# Shaping a nanobody against an acyl carrier protein

The starting design is a nanobody, a single antibody domain, modelled against an acyl carrier protein from Actinomycetes. Every structure here, and every gain, loss or tie, is computed rather than measured.

Target sequence: MTTVSLDTIADDLRDPSLQLESALEGLDITEATSLTHDLQMDSLALVDFIVFLEGKYDISVADERLASIDTIGDVVALVNDLVAGGESLVNG

Starting nanobody: DVQLQASGGGSVQAGGSLRLSCVASQNLRSFYSLGWYRQVPGSQRERVALIYKGIIGLAGSVEGRFTISRDNAKNSIYLQMNNLKPEDSAVYYCRAVRRNDYWGQGTQVTVSS

This is the structural model for those sequences.
Amino acid sequence: MTTVSLDTIADDLRDPSLQLESALEGLDITEATSLTHDLQMDSLALVDFIVFLEGKYDISVADERLASIDTIGDVVALVNDLVAGGESLVNG
Amino acid sequence: DVQLQASGGGSVQAGGSLRLSCVASQNLRSFYSLGWYRQVPGSQRERVALIYKGIIGLAGSVEGRFTISRDNAKNSIYLQMNNLKPEDSAVYYCRAVRRNDYWGQGTQVTVSS
């Protein structure tokens, strides 16, 4: 299982379906980069991004976790948590 | 294969209402997200409204005026547009998302001042 890096998520933001080209111009993506303030995502753009991530990484994001996502760092942590799930319970 | 058929567009005076419909060729429950977009020639498609896991989102510019809904029995998605403004004039596209994006052919909305 490969850990998803900040750089991988930053590359994902460049996908044309997310329509972030203008917001990304001249912007250095860090873990502190805010989805709403720095990337100027409104609620619809955020949901589109989550749907994109669910499809790409074959994960399902619980409704409760959507409200806690603020930065790219939050996204990286979320994706890695969901991709890594489940295996430890078998031998615990 | 998924097909989406959009309809309900037309010409209306400012302040008027229209209801757009989009019929899917497959069960709506199979999609992660359902929504409406609009496009003015020469611009990118703009997100208008979507349904995602029972959550409804609306663009700020249409909040309070537009309502998105679905009828699973008719495999249909609707956009109720009230208090229309000239800046709402566009081709409106319905979208359904599973692992792939599926788009309707569009329906023209024209709002005269």
């Amino acid at each position: 299982m490969t850990t998803v890096s900040l750089d991988t998520i930053a590359d994902d933001l460049r996908d044309p379906s997310l329509q972030l080209e203008s917001a990304l111009e001249g912007l250095d993506i860090t873990e502190a980069t805010s989805l709403t303030h720095d990337l100027q995502m409104d609620s619809l753009a955020l949901v589109d991004f989550i749907v994109f991530l669910e499809g790409k990484y074959d994960i399902s994001v619980a409704d409760e976790r959507l409200a806690s996502i603020d930065t790219i760092g939050d996204v990286v942590a979320l994706v890695n948590d969901l991709v890594a799930g489940g295996e430890s319970l078998v031998n615990g | 294969d998924v097909q989406l058929q959009a309809s309900g567009g037309g010409s209306v005076q400012a302040g008027g209402s229209l209801r757009l419909s989009c019929v899917a060729s497959q069960n709506l429950r199979s999609f992660y997200s359902l929504g409406w977009y609009r496009q003015v020639p020469g611009s990118q498609r703009e997100r208008v409204a979507l349904i995602y896991k029972g959550i409804i989102g609306l663009a700020g510019s249409v909040e309070g005026r537009f309502t998105i809904s679905r009828d699973n029995a008719k495999n249909s998605i609707y956009l109720q547009m009230n208090n229309l403004k000239p800046e709402d004039s566009a081709v409106y596209y319905c979208r359904a998302v599973r692992r792939n994006d599926y788009w309707g052919q569009g329906t023209q909305v024209t709002v005269s001042s």

Residues are numbered sequentially along each chain, without an antibody numbering scheme.

The nanobody sits on a largely helical patch where the target's hydrophobic Leu44, Val47 and Val51 lie among acidic side chains. From the binder's CDR2 loop, Leu50 and Tyr52 cover part of this patch, while Lys53 forms a salt bridge with the target's Glu54. Ser33 in CDR1 and Val97 in CDR3 rest against the target's Val51. The binder's Arg47 and Arg95 pair with the target's Asp48, which also accepts a hydrogen bond from framework Tyr37, and the binder's Arg99 pairs with the target's Asp58.

Each mutant carries one or more swaps in the binder and is compared with the running best, initially this design.

## 1. Lys53Asn and Leu58Trp

The Lys53Asn, Leu58Trp form of the binder is predicted to grip the target less tightly, and both swaps are dropped. Lys53 pairs with the target's Glu54 and hydrogen-bonds to Ser60 and the Val61 backbone, whereas Leu58 only grazes the target's Leu44. Asparagine is shorter than lysine and uncharged, and tryptophan adds considerable bulk. The mutant has no reliable modelled placement, so its contacts are unknown and neither swap can be singled out.

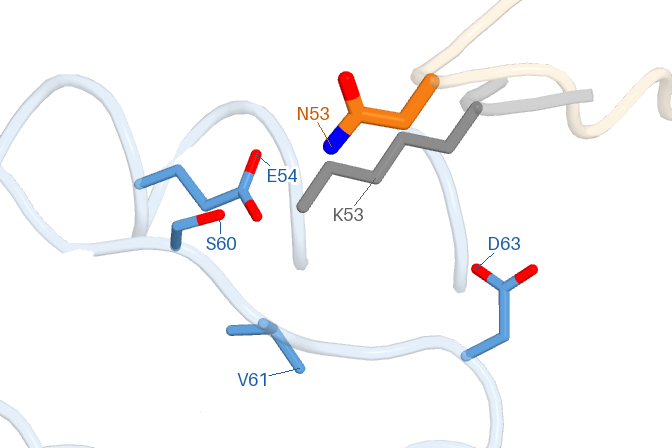
Lys53Asn near the target's Glu54, Ser60 and Val61, with the old side chain in gray, the new one in orange and target residues in blue. Only one of the repeated predictions is pictured each time, with dashes for its possible hydrogen bonds; the text counts only contacts that most of the models share.

## 2. Lys53Arg and Arg95Lys

Basically, Lys53Arg with Arg95Lys pushes predicted binding downward, so the starting design stays. Both swaps keep a positive charge where the binder meets an acid, the target's Glu54 and Asp48 respectively. However, lysine's compact amine and arginine's flat guanidinium group differ in reach and hydrogen-bond geometry. The docking is again uncertain, but preserving charge alone appears insufficient in at least one of these places.

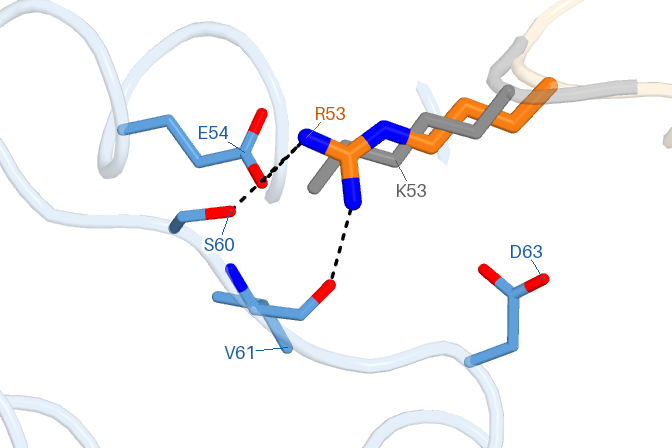
Lys53Arg with the target's Glu54, Ser60, Val61 and Asp63.

## 3. Lys53Val

Once Lys53Val is introduced, the nanobody is expected to become a weaker binder, and the swap is discarded. Valine is short and nonpolar, so it cannot reproduce lysine's bonds to the target's Glu54, Ser60 and Val61. Although the resulting arrangement is unreliable, this lone swap suggests that lysine's long reach and polar tip matter here.

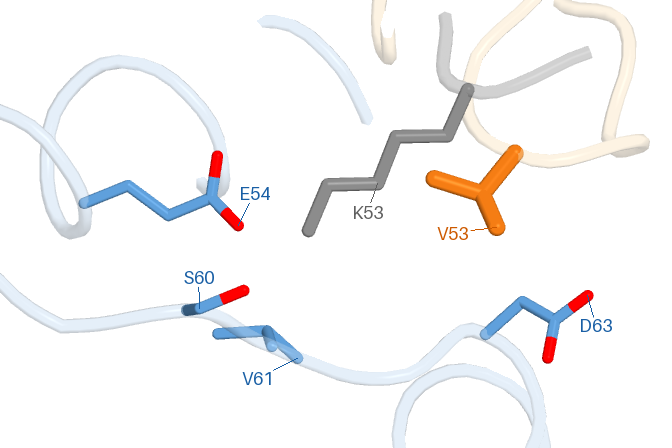
Lys53Val beside the target's Glu54, Ser60 and Val61.

## 4. Tyr52Asn and Ile55Lys

Against the target, the Tyr52Asn, Ile55Lys variant is predicted to perform worse than the running best, and neither swap is kept. Tyr52 lies across the target's Val47, Ile50, Val51 and Leu66 and hydrogen-bonds to Glu54. Asparagine is probably too small to cover that surface. The binder's Ile55 just brushes the target's Asp63, where a lysine could in principle pair, but the model is too uncertain to show this or to separate the swaps.

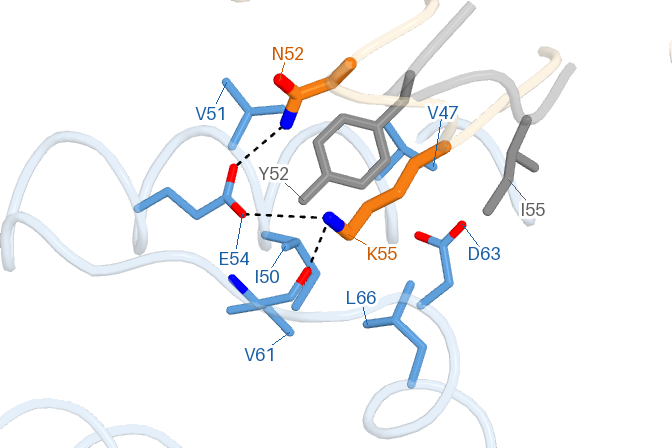
Tyr52Asn and Ile55Lys with target residues including Val47, Val51, Glu54 and Asp63.

## 5. Tyr32Arg

The Tyr32Arg form is predicted to grip the target far more tightly and becomes the running best. Tyr32 makes no lasting contact with the target. Arg32 lies along the target's Val51, Glu54 and Gly55, hydrogen-bonds to the Glu54 backbone and forms a salt bridge with Asp58. Arginine seems well suited because its long stem can follow the helix while its charged tip reaches the acidic loop beyond.

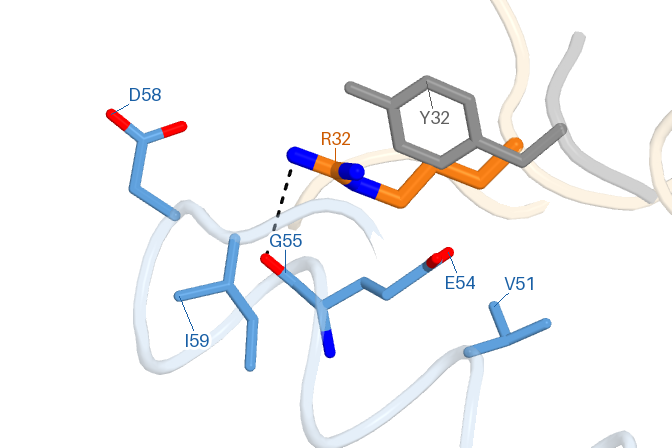
Tyr32Arg with the target's Val51, Glu54, Gly55 and Asp58.

## 6. Tyr52His

Basically, Tyr52His pushes computed binding downward, and tyrosine stays. Histidine keeps the contacts with the target's Val47 and Val51 and the hydrogen bond to Glu54. Elsewhere, the binder's Arg32 leaves the target's Val51 and trades its backbone bond from Glu54 to Ile59. The binder's Tyr37 loses its bond to the target's Asp48, while its Gly54 backbone gains one to the target's Asp63. The smaller ring may fill the site less well, but these mixed changes give no clear explanation.

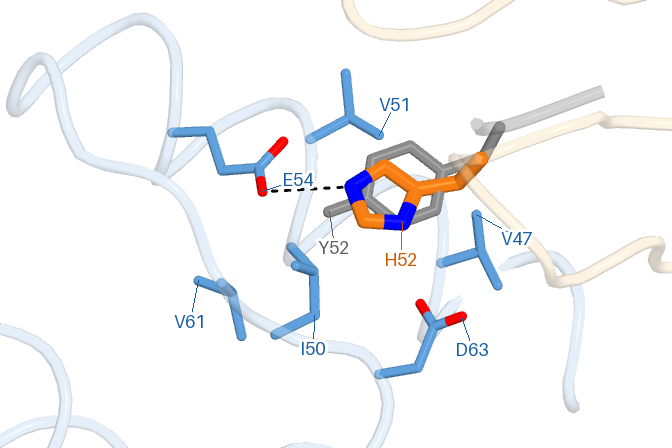
Tyr52His with the target's Val47, Val51 and Glu54.

## 7. Ser33Thr

Once Ser33Thr is introduced, the nanobody becomes a much weaker predicted binder, so serine is retained. Ser33 sits snugly against the target's Val51, yet the larger threonine hardly reaches it. The binder also loses Arg32's contact with the target's Gly55 and Tyr37's bond to Asp48. The extra methyl group probably does not fit, shifting the surrounding interface.

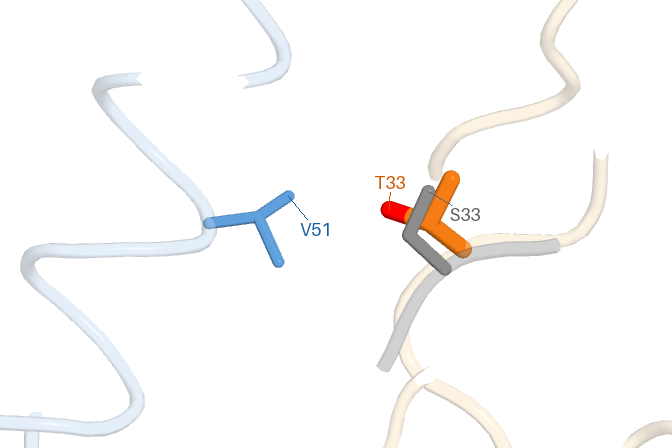
Ser33Thr next to the target's Val51.

## 8. Gly57Leu and Arg99Asn

Against the target, the Gly57Leu, Arg99Asn variant is predicted to perform better than the running best, and both swaps carry forward. Gly57 only skims the target's Leu44, whereas Leu57 nestles against Ser43, Leu44 and Val47. By now the binder's Arg99 has lost its initial salt bridge and merely grazes the target's Gly55, as does Asn99. Added hydrophobic coverage is a plausible source of the gain, which comes despite Arg32 losing its bond to the target's Glu54 backbone. Neither swap is tested alone, however.

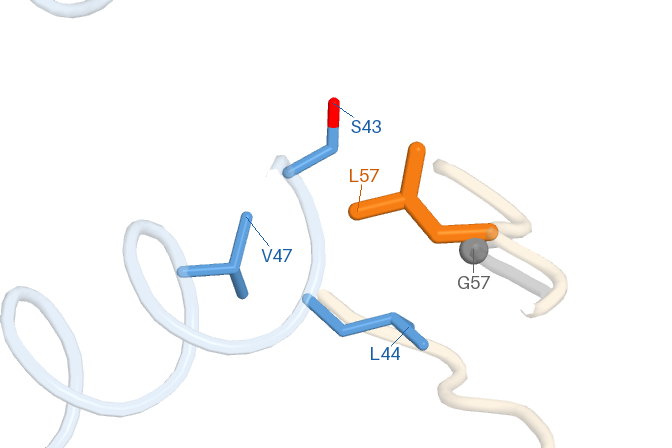
Gly57Leu with the target's Ser43, Leu44 and Val47.

## 9. Tyr52Arg and Asp101Gln

The Tyr52Arg, Asp101Gln form is expected to grip the target more tightly and takes over as the running best. Like tyrosine, Arg52 covers the target's Val47 and Val51, but it also forms salt bridges with Glu54 and Asp63 and hydrogen-bonds to the Val61 backbone. The binder's Lys53 gives up its bridge to Glu54, and Arg32 leaves the target's Val51 while gaining a bond to the Ile59 backbone.

The binder's residue 101 barely meets the target's Ser17 before or after. The new contacts point to Arg52, although removing a negative charge near an acidic target could also help.

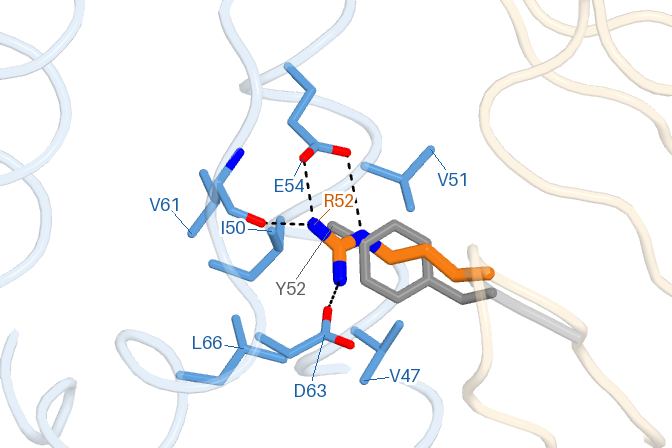
Tyr52Arg with target residues including Val47, Val51, Glu54, Val61 and Asp63.

## 10. Leu58Tyr

Basically, Leu58Tyr leaves predicted binding about where it is, and the swap is not adopted. Both side chains only brush the target's Leu44, so the ring probably finds little surface to bury. A new contact between the binder's Ile55 and the target's Asp63 brings no evident benefit.

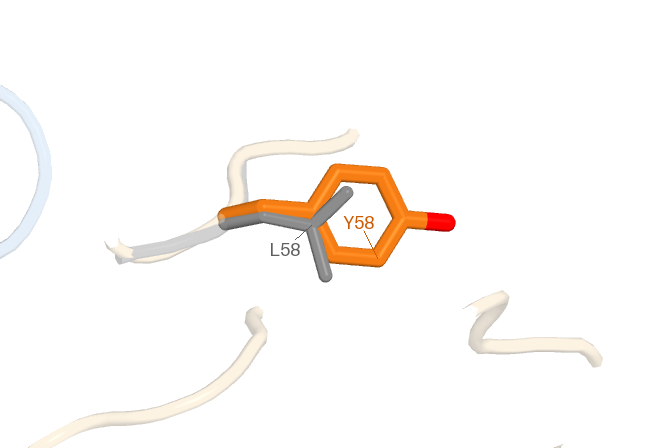
Leu58Tyr, with no target residue close enough to be drawn.

## 11. Leu58Phe

Once Leu58Phe is introduced, the nanobody is modelled as neither a tighter nor a weaker binder, so leucine remains. Phenylalanine makes the same glancing contact with the target's Leu44. As with tyrosine, the result suggests that this position is too peripheral to profit from a ring.

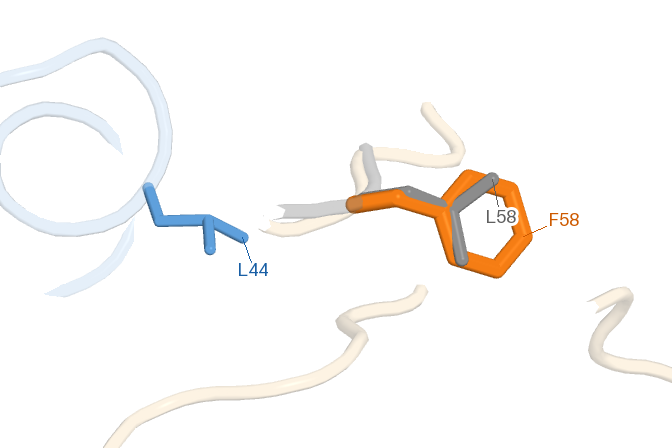
Leu58Phe near the target's Leu44.

## 12. Arg52Met

Against the target, the Arg52Met variant is predicted to perform far worse than the running best and is set aside. Methionine still covers the target's Val47 and Val51, but loses the salt bridges to Glu54 and Asp63 and the bond to the Val61 backbone. The binder's Lys53 regains its bridge to Glu54, Tyr37 rebonds to Asp48 and Ile55 meets Asp63, yet these do not compensate. Arginine's charged tip therefore seems to add something that hydrophobic coverage alone cannot.

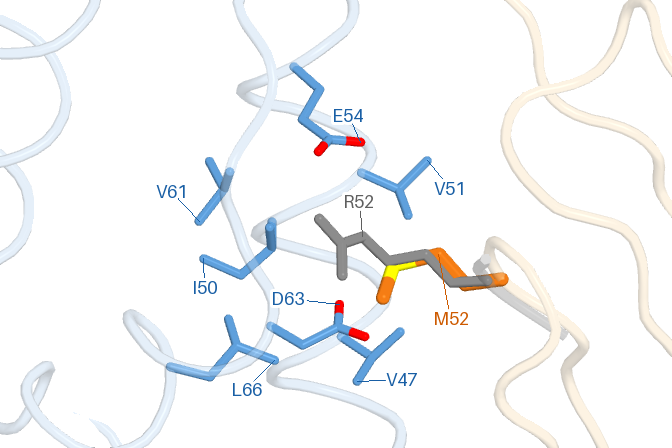
Arg52Met with the target's Val47, Val51, Glu54, Val61 and Asp63.

## 13. Asn99Tyr

The Asn99Tyr form is predicted to grip the target about as tightly, and asparagine is kept. Asn99 now rests against the target's Gly55, and tyrosine does the same, while the binder's Ile55 settles against the target's Asp63. The larger side chain finds no new partner, which may explain the tie.

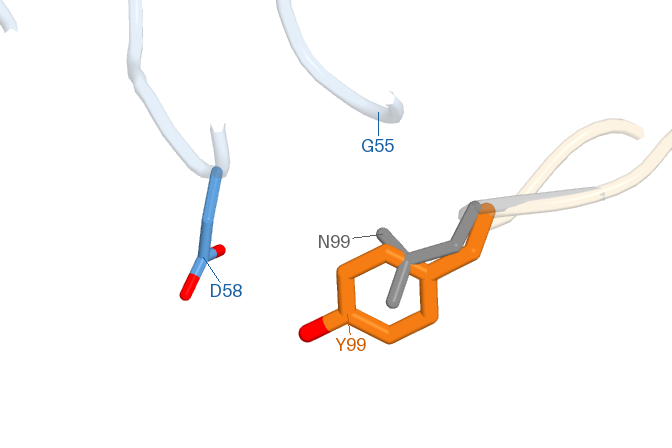
Asn99Tyr with the target's Gly55 and Asp58.

## 14. Ser30Ile and Ile55Leu

Basically, Ser30Ile with Ile55Leu has no clear effect on computed binding, and the running best stands. The binder's residue 30 makes no consistent target contact in either form. Leu55 exchanges isoleucine's faint contacts with the target's Asp63 and Leu66 for a firmer one with Val47. That valine is already covered by the binder's Leu50, Arg52 and Leu57, so there may be little left to gain.

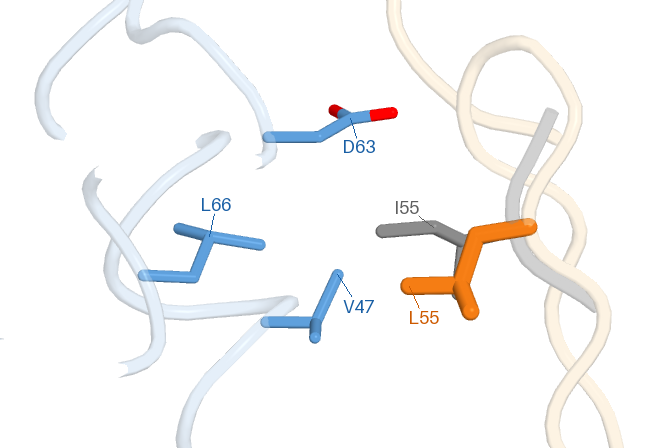
Ile55Leu with the target's Val47, Asp63 and Leu66.

## 15. Ser33Glu

Once Ser33Glu is introduced, the nanobody is expected to be a far weaker binder, and serine again stays. Glutamate keeps contact with the target's Val51 but brings a negative charge close to Asp48. The neighbouring binder residue Arg32 also loses its bond to the target's Ile59 backbone. Repulsion is a likely contributor, and the earlier loss with neutral threonine suggests that size matters too.

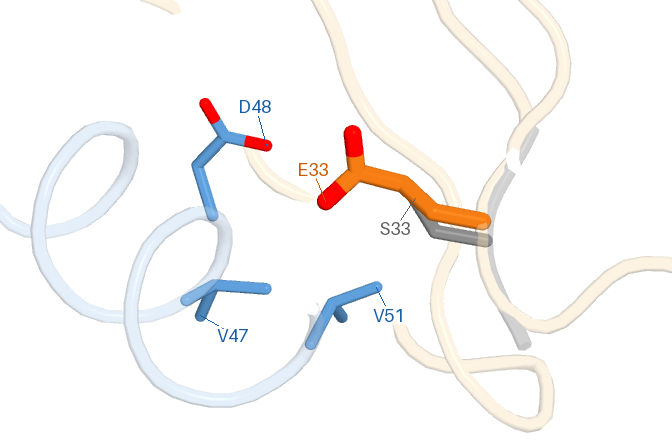
Ser33Glu with the target's Val47, Asp48 and Val51.

## 16. Arg95Tyr

Against the target, the Arg95Tyr variant is predicted to perform much worse than the running best, so it is dropped. Tyrosine replaces the salt bridge to the target's Asp48 with a hydrogen bond. The binder's Tyr37 also bonds to Asp48, while Leu57 loses touch with the target's Ser43. Neutral donors appear to be a poor substitute for arginine beside this acid.

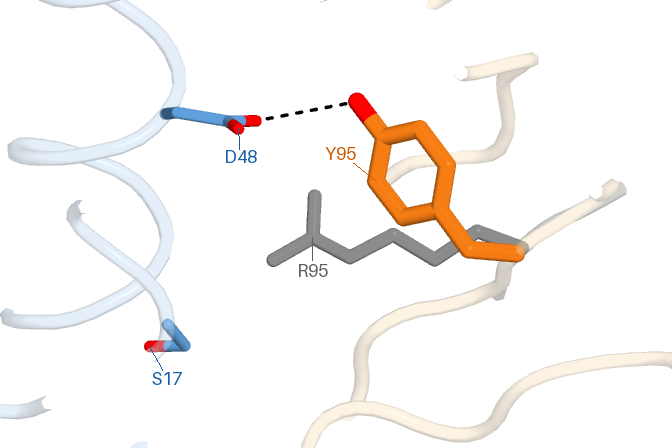
Arg95Tyr with the target's Ser17 and Asp48.

## 17. Arg32Met and Arg95Pro

The Arg32Met, Arg95Pro form is predicted to grip the target far less tightly, and both arginines remain. Met32 keeps only a contact with the target's Glu54, giving up Gly55, the Asp58 salt bridge and the bonds Arg32 now makes to the Glu54 and Ile59 backbones. Pro95 loses the bridge to the target's Asp48 and may also strain the binder's backbone. Contacts gained by the binder's Tyr37 and Ile55 do not rescue the mutant, and the loss cannot be divided between the swaps.

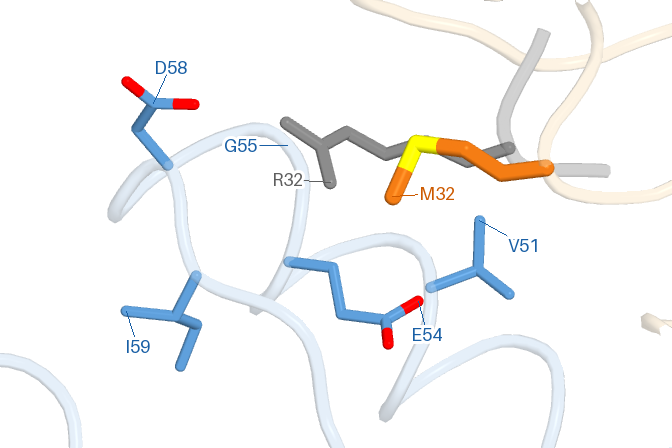
Arg32Met with the target's Glu54, Gly55, Asp58 and Ile59.

## 18. Arg32Tyr and Leu50Phe

Basically, Arg32Tyr with Leu50Phe pushes predicted binding sharply downward, and neither swap is kept. Tyr32 touches only the target's Gly55, without arginine's salt bridge or backbone bonds. Phe50 still meets the target's Asp48 but shifts from Val47 to Leu44, and the binder's Leu57 loses contact with the target's Ser43. Undoing the earlier gain at position 32 could explain much of the drop, leaving phenylalanine's own effect unresolved.

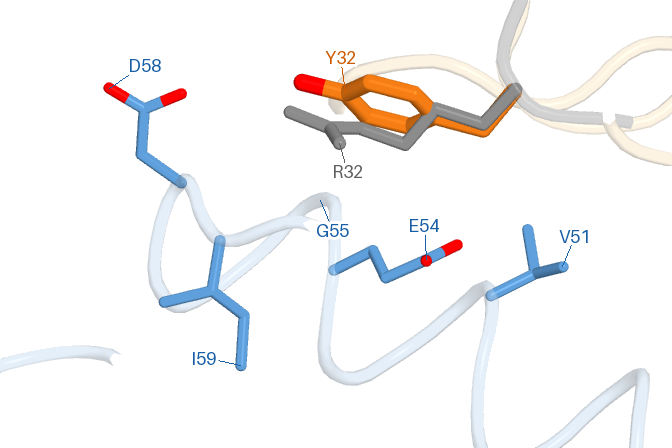
Arg32Tyr with the target's Glu54, Gly55, Asp58 and Ile59.

## What this target wants from a binder

The overall best is mutant 9, which carries Tyr32Arg, Tyr52Arg, Gly57Leu, Arg99Asn and Asp101Gln. Its modelled interface is confident, and it is predicted to bind far better than the starting design.

Final nanobody: DVQLQASGGGSVQAGGSLRLSCVASQNLRSFRSLGWYRQVPGSQRERVALIRKGIILLAGSVEGRFTISRDNAKNSIYLQMNNLKPEDSAVYYCRAVRNNQYWGQGTQVTVSS

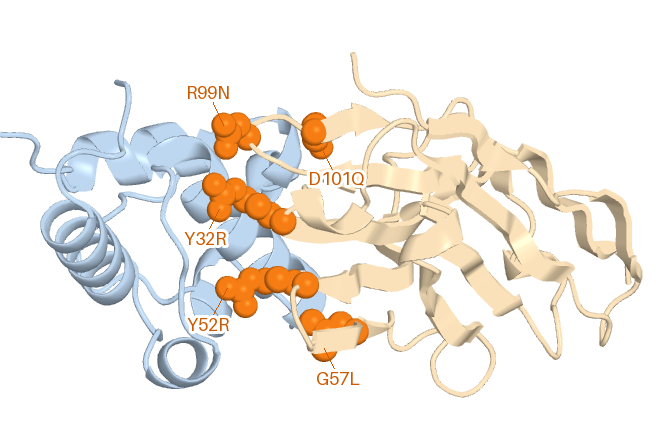
The whole final complex, with the target in pale blue, the binder in pale orange and the side chains that differ from the start as orange spheres.

The predictions favor a binder that covers the target's hydrophobic patch and reaches the surrounding acids with long, positive side chains. Arginine is preferred at binder position 32 for the target's Asp58, at 52 for Glu54 and Asp63, and at 95 for Asp48. Lys53 is worth keeping for its bonds to the target's Ser60 and Val61 backbone. The binder's framework Arg45 and Arg47 and its CDR3 Val97 also contribute contacts, though none is varied here.

Over the target's Leu44 and Val47, the favored design places Leu50 and Leu57, with neither one's contribution isolated. Binder position 33, against the target's Val51, appears to need a side chain as small as serine. The substitutions tried late at binder positions 30, 55, 58 and 99 offer little. Above all, the predictions argue against crowding position 33, placing a negative charge near the target's Asp48, or exchanging the key arginines for neutral residues, even when some of their contacts survive.